Side-chain edits in a minibinder against a DUF2293 protein

The starting design was a 65-residue minibinder with two helices laid against a DUF2293 domain-containing protein from Hyphomicrobiales. The structures were modelled, so read every effect on binding as a prediction rather than a measurement.

Target: MTTHKQRAIAKALTALLPAAPFADAEEIRRAATAPHMKHLPPTIALWLATIAYIRHTYTDYDSLRDEGYDKDSARHFTCDAINEKLAEWNATRYLDPNEREE

Starting design: SPRPLTVEELEANIALVEAFLAEMRRRYRGARPHSPEGRKARAYIRGSEDLLRVLRRQLAEARAA

Co-folded model of the target and the binder:
């Protein structure tokens, strides 16, 4: 990952998640700058890292599936949970809860 | 507000996300269920699938315009 791209991701993170706690923001920045992300445009890398981090850290998707919820229900519940966390962080972009037109 | 992406830009972004998704699936094939690595991999896979649906819809709209 180039130094210019790392700076672009850091600036985009501040714009996307202006009220994220420092520890959460640092984990997301690290994930977005990881080597496996190096070929993605900065805004895509940041978005995927953000959603993966929140889904993994702050939602019950896998637990819901283990409890017998079908995939559509578990995805629906975790999409709402992700958007609630994004709202807590004053995010400027949100996940489409129904995968409909934006 | 950003301008709409062109057909060429959408195709390029889709290809990059598809390659990332394929790599995540390869890396985490056989990962222990419910391990931190497995949960993280599934989160990246689900996020990439969600993004591809949006990008593919936008591509279809751009081609029809």
């Amino acid at each position: 990952m180039t130094t210019h791209k790392q700076r672009a991701i850091a600036k985009a993170l501040t714009a996307l998640l202006p009220a994220a706690p420092f520890a959460d923001a640092e984990e997301i920045r690290r994930a977005a700058t990881a080597p496996h992300m190096k070929h993605l445009p900065p805004t895509i890398a940041l978005w995927l890292a953000t959603i993966a981090y929140i889904r993994h850290t702050y939602t019950d998707y896998d637990s819901l599936r283990d409890e017998g919820y079908d995939k559509d229900s578990a995805r629906h519940f975790t999409c709402d949970a992700i958007n609630e966390k994004l709202a807590e962080w004053n995010a400027t972009r949100y996940l489409d809860p129904n995968e409909r037109e934006e | 507000s950003p301008r709409p992406l062109t057909v060429e830009e959408l195709e390029a972004n889709i290809a990059l996300v598809e390659a990332f998704l394929a790599e995540m699936r390869r890396r985490y094939r056989g990962a222990r269920p419910h391990s931190p690595e497995g949960r993280k991999a599934r989160a990246y896979i689900r996020g990439s699938e969600d993004l591809l649906r949006v990008l593919r819809r936008q591509l279809a709209e751009a081609r029809a315009a």

The binder's first helix set Phe20 against target His36, Met37, Leu40 and Leu48. From the second helix, Tyr44 joined that largely nonpolar patch, while Arg39 and Arg42 formed salt bridges with target Asp62.

With Met24His/Arg53Asn swapped in, the design ended up a far weaker predicted binder. Met24 had rested on target His36, and Arg53 had sat near the like charge of target Arg75. The variant could not be placed reliably, so neither edit could be singled out.

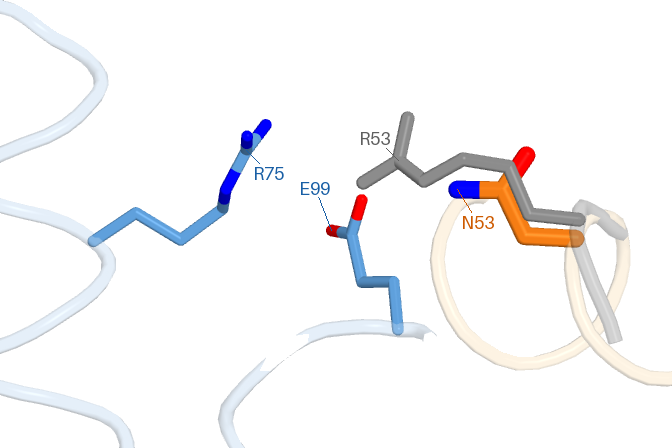
Arg53Asn overlaid on the earlier pose near target Arg75 and Glu99, with the old side chain gray, the new one orange and target residues blue. Dashes in these pictures mark polar contacts in a single prediction; the description keeps to bonds found in a majority of the models.

Asn13Gly/Arg27Lys was expected to impair binding severely. Asn13 had leaned on target Ile44 and Arg27 on target His36, and no dependable pose emerged afterward. Glycine removes a side chain and can loosen a helix, though the lysine may also have contributed.

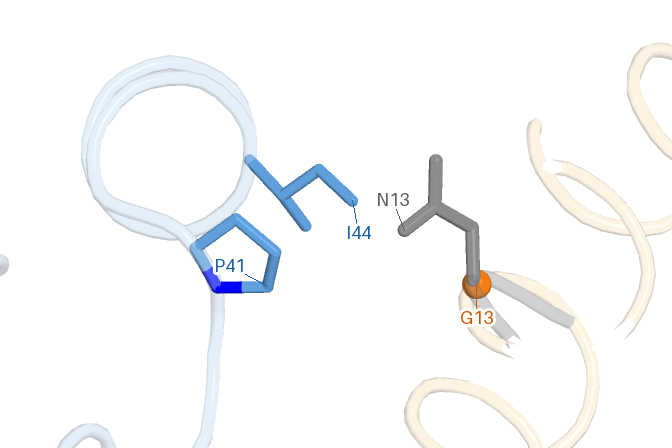
Asn13Gly overlaid on the earlier pose, with target Pro41 and Ile44.

Next came Arg57Trp, and predicted affinity worsened sharply. Arg57 had only grazed target Glu101, which hardly explained so large a loss, and the tryptophan variant had no trustworthy placement to inspect.

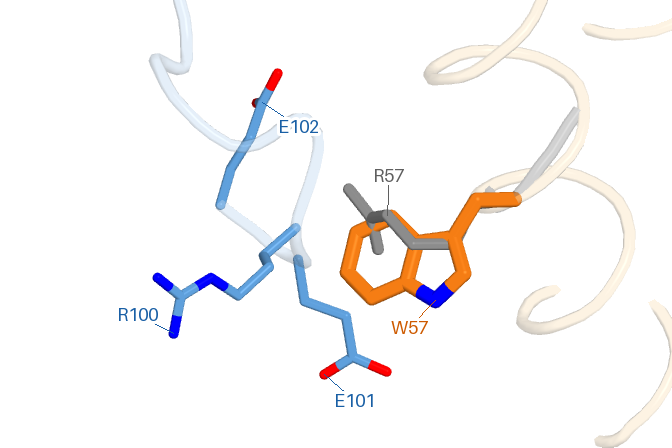
Arg57Trp overlaid on the earlier pose, with target Arg100, Glu101 and Glu102.

Swapping in Leu51Pro/Glu61Asp gave a much weaker binder in the model. Leu51 had touched target Leu48, while Glu61 had no lasting partner. The new pose was uncertain, but proline lacks the backbone hydrogen a helix needs and plausibly disrupted the second helix. Its effect was not isolated.

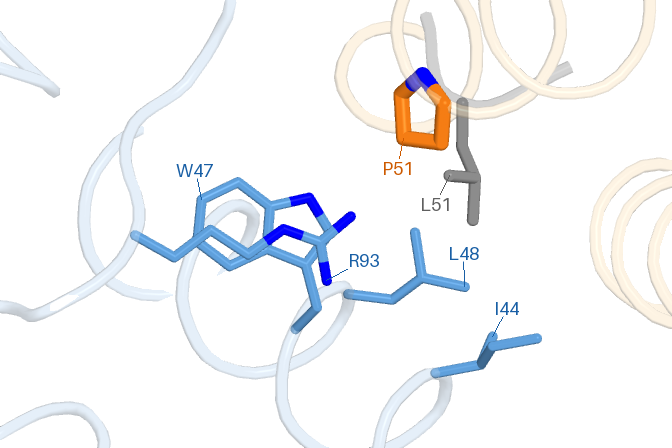
Leu51Pro overlaid on the earlier pose, with target Ile44, Trp47, Leu48 and Arg93.

Arg39Gln/Tyr44Gln was predicted to impair binding badly. Arg39 had met target His56 and Asp62, and Tyr44 had covered target Met37, Leu48 and Ala52. No convincing pose remained, perhaps through loss of the charge, the ring or both.

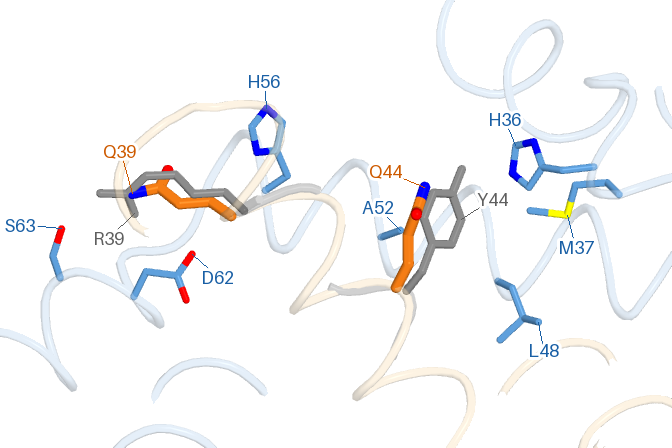
Arg39Gln/Tyr44Gln overlaid on the earlier pose, with target Met37, Leu48, Ala52, His56 and Asp62.

For Arg57Lys, computed affinity fell steeply. Lysine kept the positive charge of the arginine that had brushed target Glu101, yet the variant found no reliable placement. The contacts did not explain this. The starting design remained the running best.

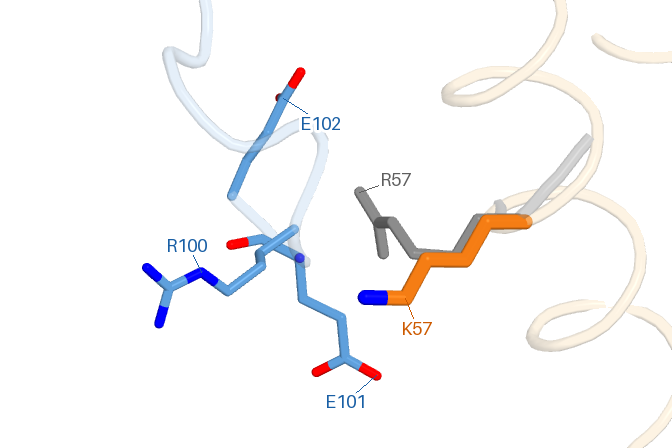
Arg57Lys overlaid on the earlier pose, with target Arg100, Glu101 and Glu102.

With Lys40Glu swapped in, the design became a far stronger predicted binder. Lys40, on the second helix, had just reached target His56, and Glu40 had no steady partner. Elsewhere, binder Arg27 gained a hydrogen bond to target His36, and binder Ala43 left target Arg55. Less positive charge may have suited a site with several basic residues, although no direct contact showed this. The edit was carried forward.

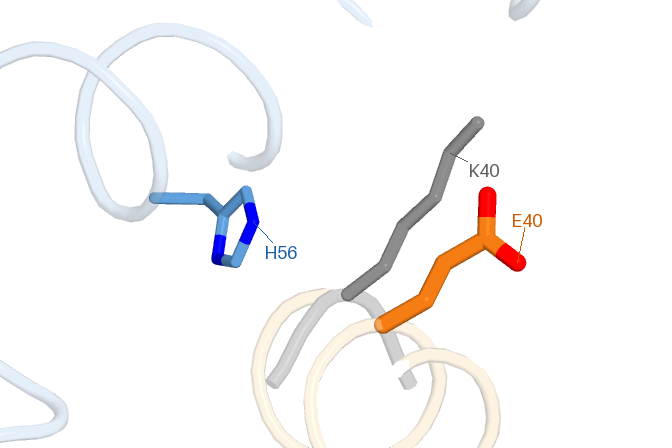
Lys40Glu beside target His56.

Arg46Val was predicted to improve binding further. In the running best, Arg46 had lain against target Tyr61, Lys71 and Arg75, its charge close to the latter two and to target Arg65. Valine touched target Arg55 and Lys71, and binder Glu49 gained a salt bridge to that lysine. A small neutral side chain likely relieved repulsion while keeping some packing. This edit was kept too.

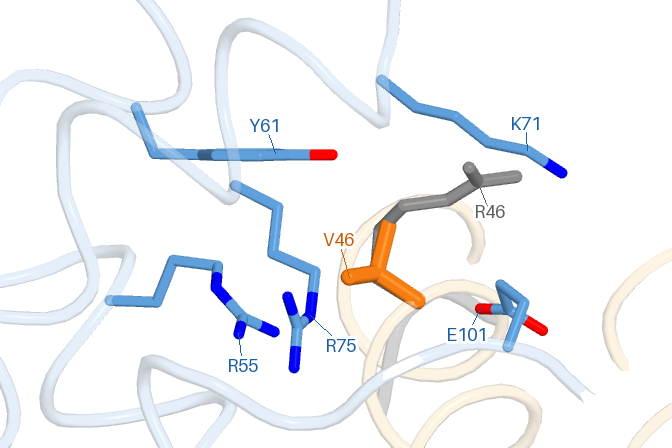
Arg46Val with target Arg55, Tyr61, Lys71 and Arg75.

Then came Ala43Tyr/Leu51Glu, and predicted affinity improved. Ala43 had touched only target Ala52. Tyrosine also reached target Arg55, His56, Tyr61 and Asp62, hydrogen bonding to His56 and Asp62. Position 51 traded packing against target Ile44, Trp47 and Leu48 for a salt bridge with target Arg93, and binder Arg27 lost its hydrogen bond. The filled space, the new charge pair or both could explain the gain. Both edits entered the running best.

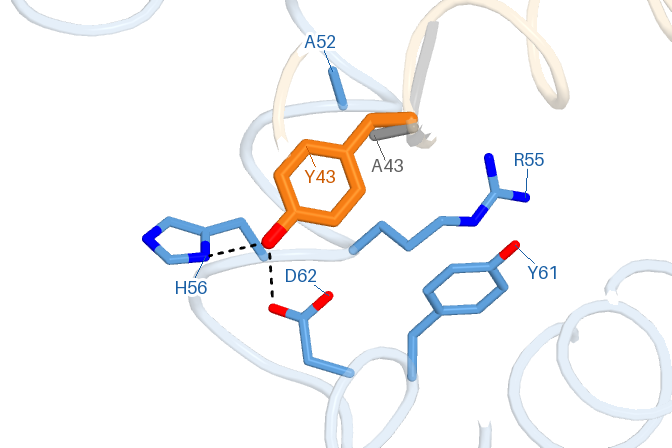
Ala43Tyr with target Ala52, Arg55, His56, Tyr61 and Asp62.

Swapping in Arg57His left modelled binding much like that of the running best. A salt bridge from Arg57 to target Glu99 gave way to histidine packing against target Glu101, and binder Arg53 lost touch with target Glu99 and Arg100. The bridge seemed dispensable in this background. The edit was not kept.

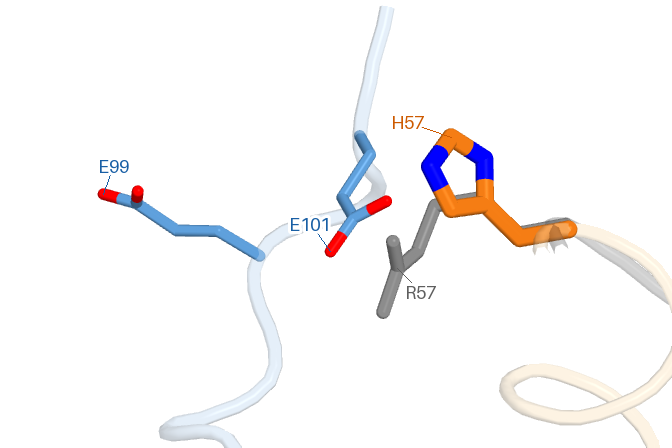
Arg57His with target Glu99 and Glu101.

Arg27Phe made no real difference to predicted binding and was left behind. Arginine had rested on target His36, whereas phenylalanine held no consistent contact, suggesting that this first-helix position contributed little.

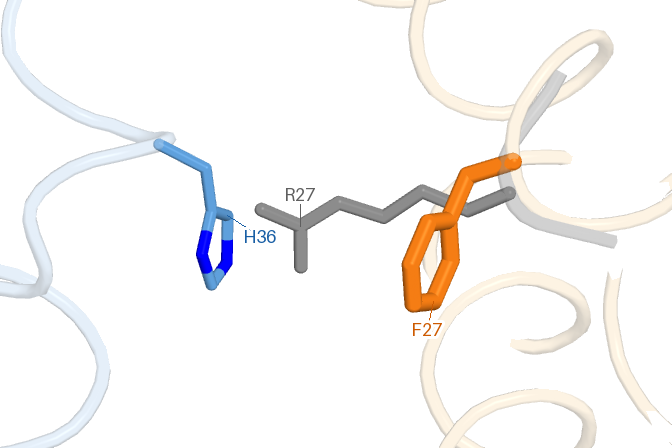
Arg27Phe beside target His36.

With Leu10Gly, computed affinity was roughly maintained. Neither residue engaged the target steadily from this spot on the first helix, which may be why even glycine was tolerated. The running best kept leucine.

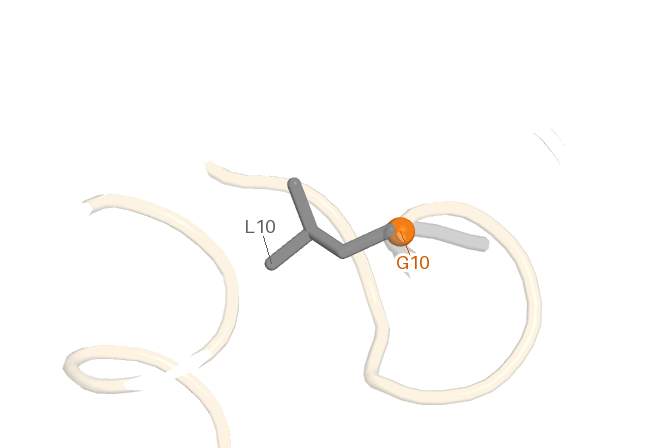
Leu10Gly, with no target residue near enough to draw.

Swapping in Val17Phe/Glu51Gly produced a far weaker predicted binder. Val17 had sat on target Ile44, but phenylalanine met target His36, Met37, Leu40 and Leu48, the patch binder Phe20 had covered. The pose shifted: Phe20 lost target Met37, binder Asn13 moved from target Ile44 to His39 and Leu40, and binder Leu5 replaced Leu16 at target Pro41. Gly51 gave up the bridge to target Arg93 and only skimmed target Leu48. Crowding by the ring, the missing charge or a looser helix could each have mattered. Both edits were dropped.

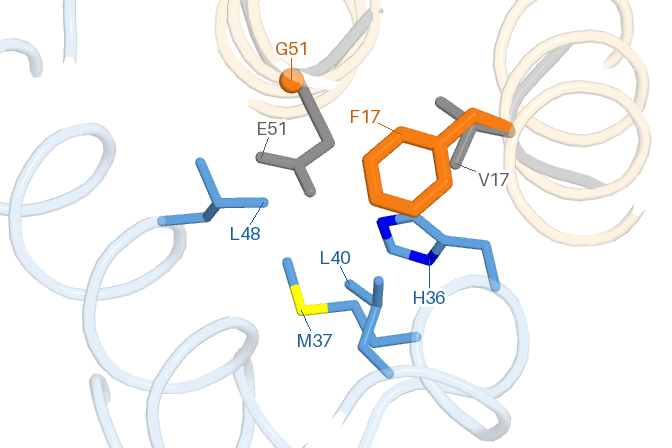
Val17Phe/Glu51Gly with the old binder overlaid on the new pose, near target His36, Met37, Leu40 and Leu48.

Val54Gln was expected to make little difference to binding. Valine had nestled against target Glu99, with a backbone hydrogen bond as well, while glutamine hydrogen bonded to target Arg93. The exchange apparently came out even, and valine stayed.

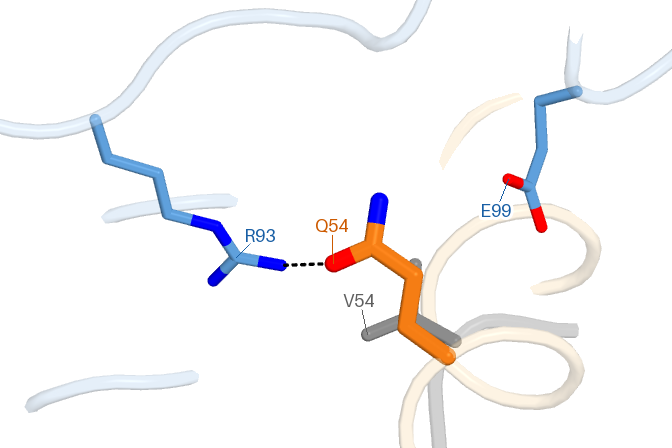
Val54Gln with target Arg93 and Glu99.

For Arg53Val, predicted affinity held about level. Arginine had lain along target Glu99, Arg100 and Glu101, near the like charge of target Arg75. Valine retained only Glu99, and binder Val46 moved from target Lys71 to Arg55. Reduced repulsion may have offset the lost packing. The edit was not carried forward.

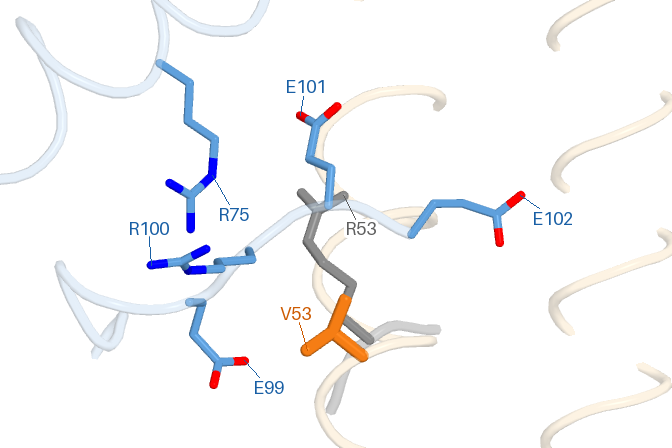
Arg53Val with target Arg75, Glu99, Arg100 and Glu101.

With Leu16Tyr swapped in, the design was modelled to bind about as well as the running best, which it did not replace. Both side chains leaned on target Pro41, so the ring found no new partner. Binder Val46 again exchanged target Lys71 for Arg55.

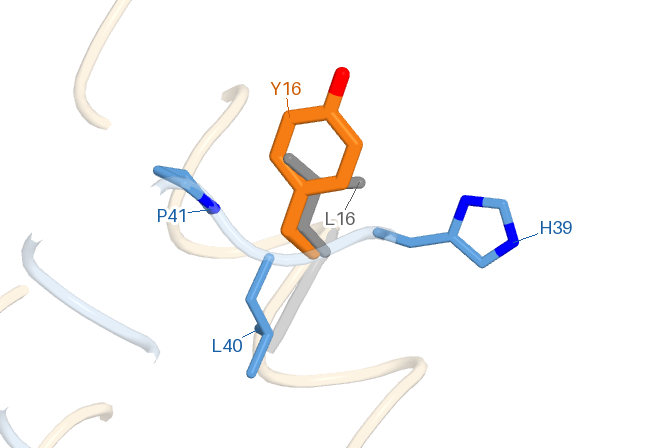
Leu16Tyr with target His39, Leu40 and Pro41.

The best design overall carried Lys40Glu/Ala43Tyr/Arg46Val/Leu51Glu. Its interface was modelled with confidence, and it was predicted to bind far better than the start.

Final design: SPRPLTVEELEANIALVEAFLAEMRRRYRGARPHSPEGREARYYIVGSEDELRVLRRQLAEARAA

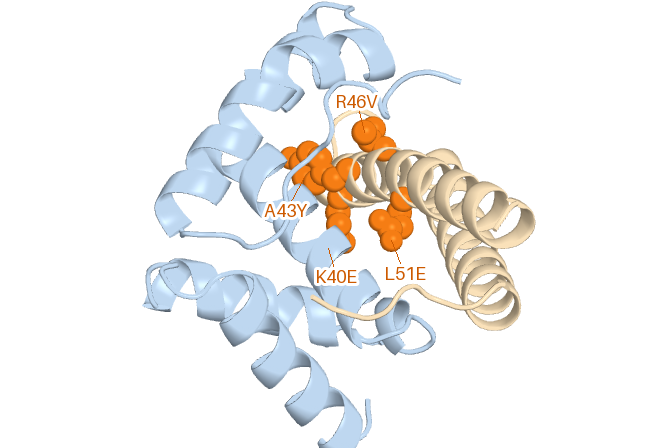
The whole final complex, with the target pale blue, the binder pale orange and side chains that differ from the start as orange spheres.

For this target, the predictions favored a nonpolar center bordered by matched charges. Binder Phe20 and Tyr44 supplied aromatic rings over target Met37 and Leu48, with a compact Val17 on target Ile44. Binder Tyr43, bonding to target His56 and Asp62, and binder Glu51, facing target Arg93, were favored as a pair. Binder Arg39 and Arg42 met the acidic target Asp62 and Asp66, while binder Glu49 and Asp50 met the basic target Lys71 and Arg75.

The clearest things to avoid were lysine at binder position 40, where glutamate was favored, and arginine at 46, where valine was. Designs with proline or glycine at 51, a bulky ring at 17, or glutamines at 39 and 44 were predicted to fare badly, though each edit came with another. Arginine was a safe choice at 57, where histidine was tolerated in the improved design but lysine and tryptophan were not in the starting one. The single edits at 10, 16, 27, 53 and 54 left predicted binding about the same, suggesting room for variation there.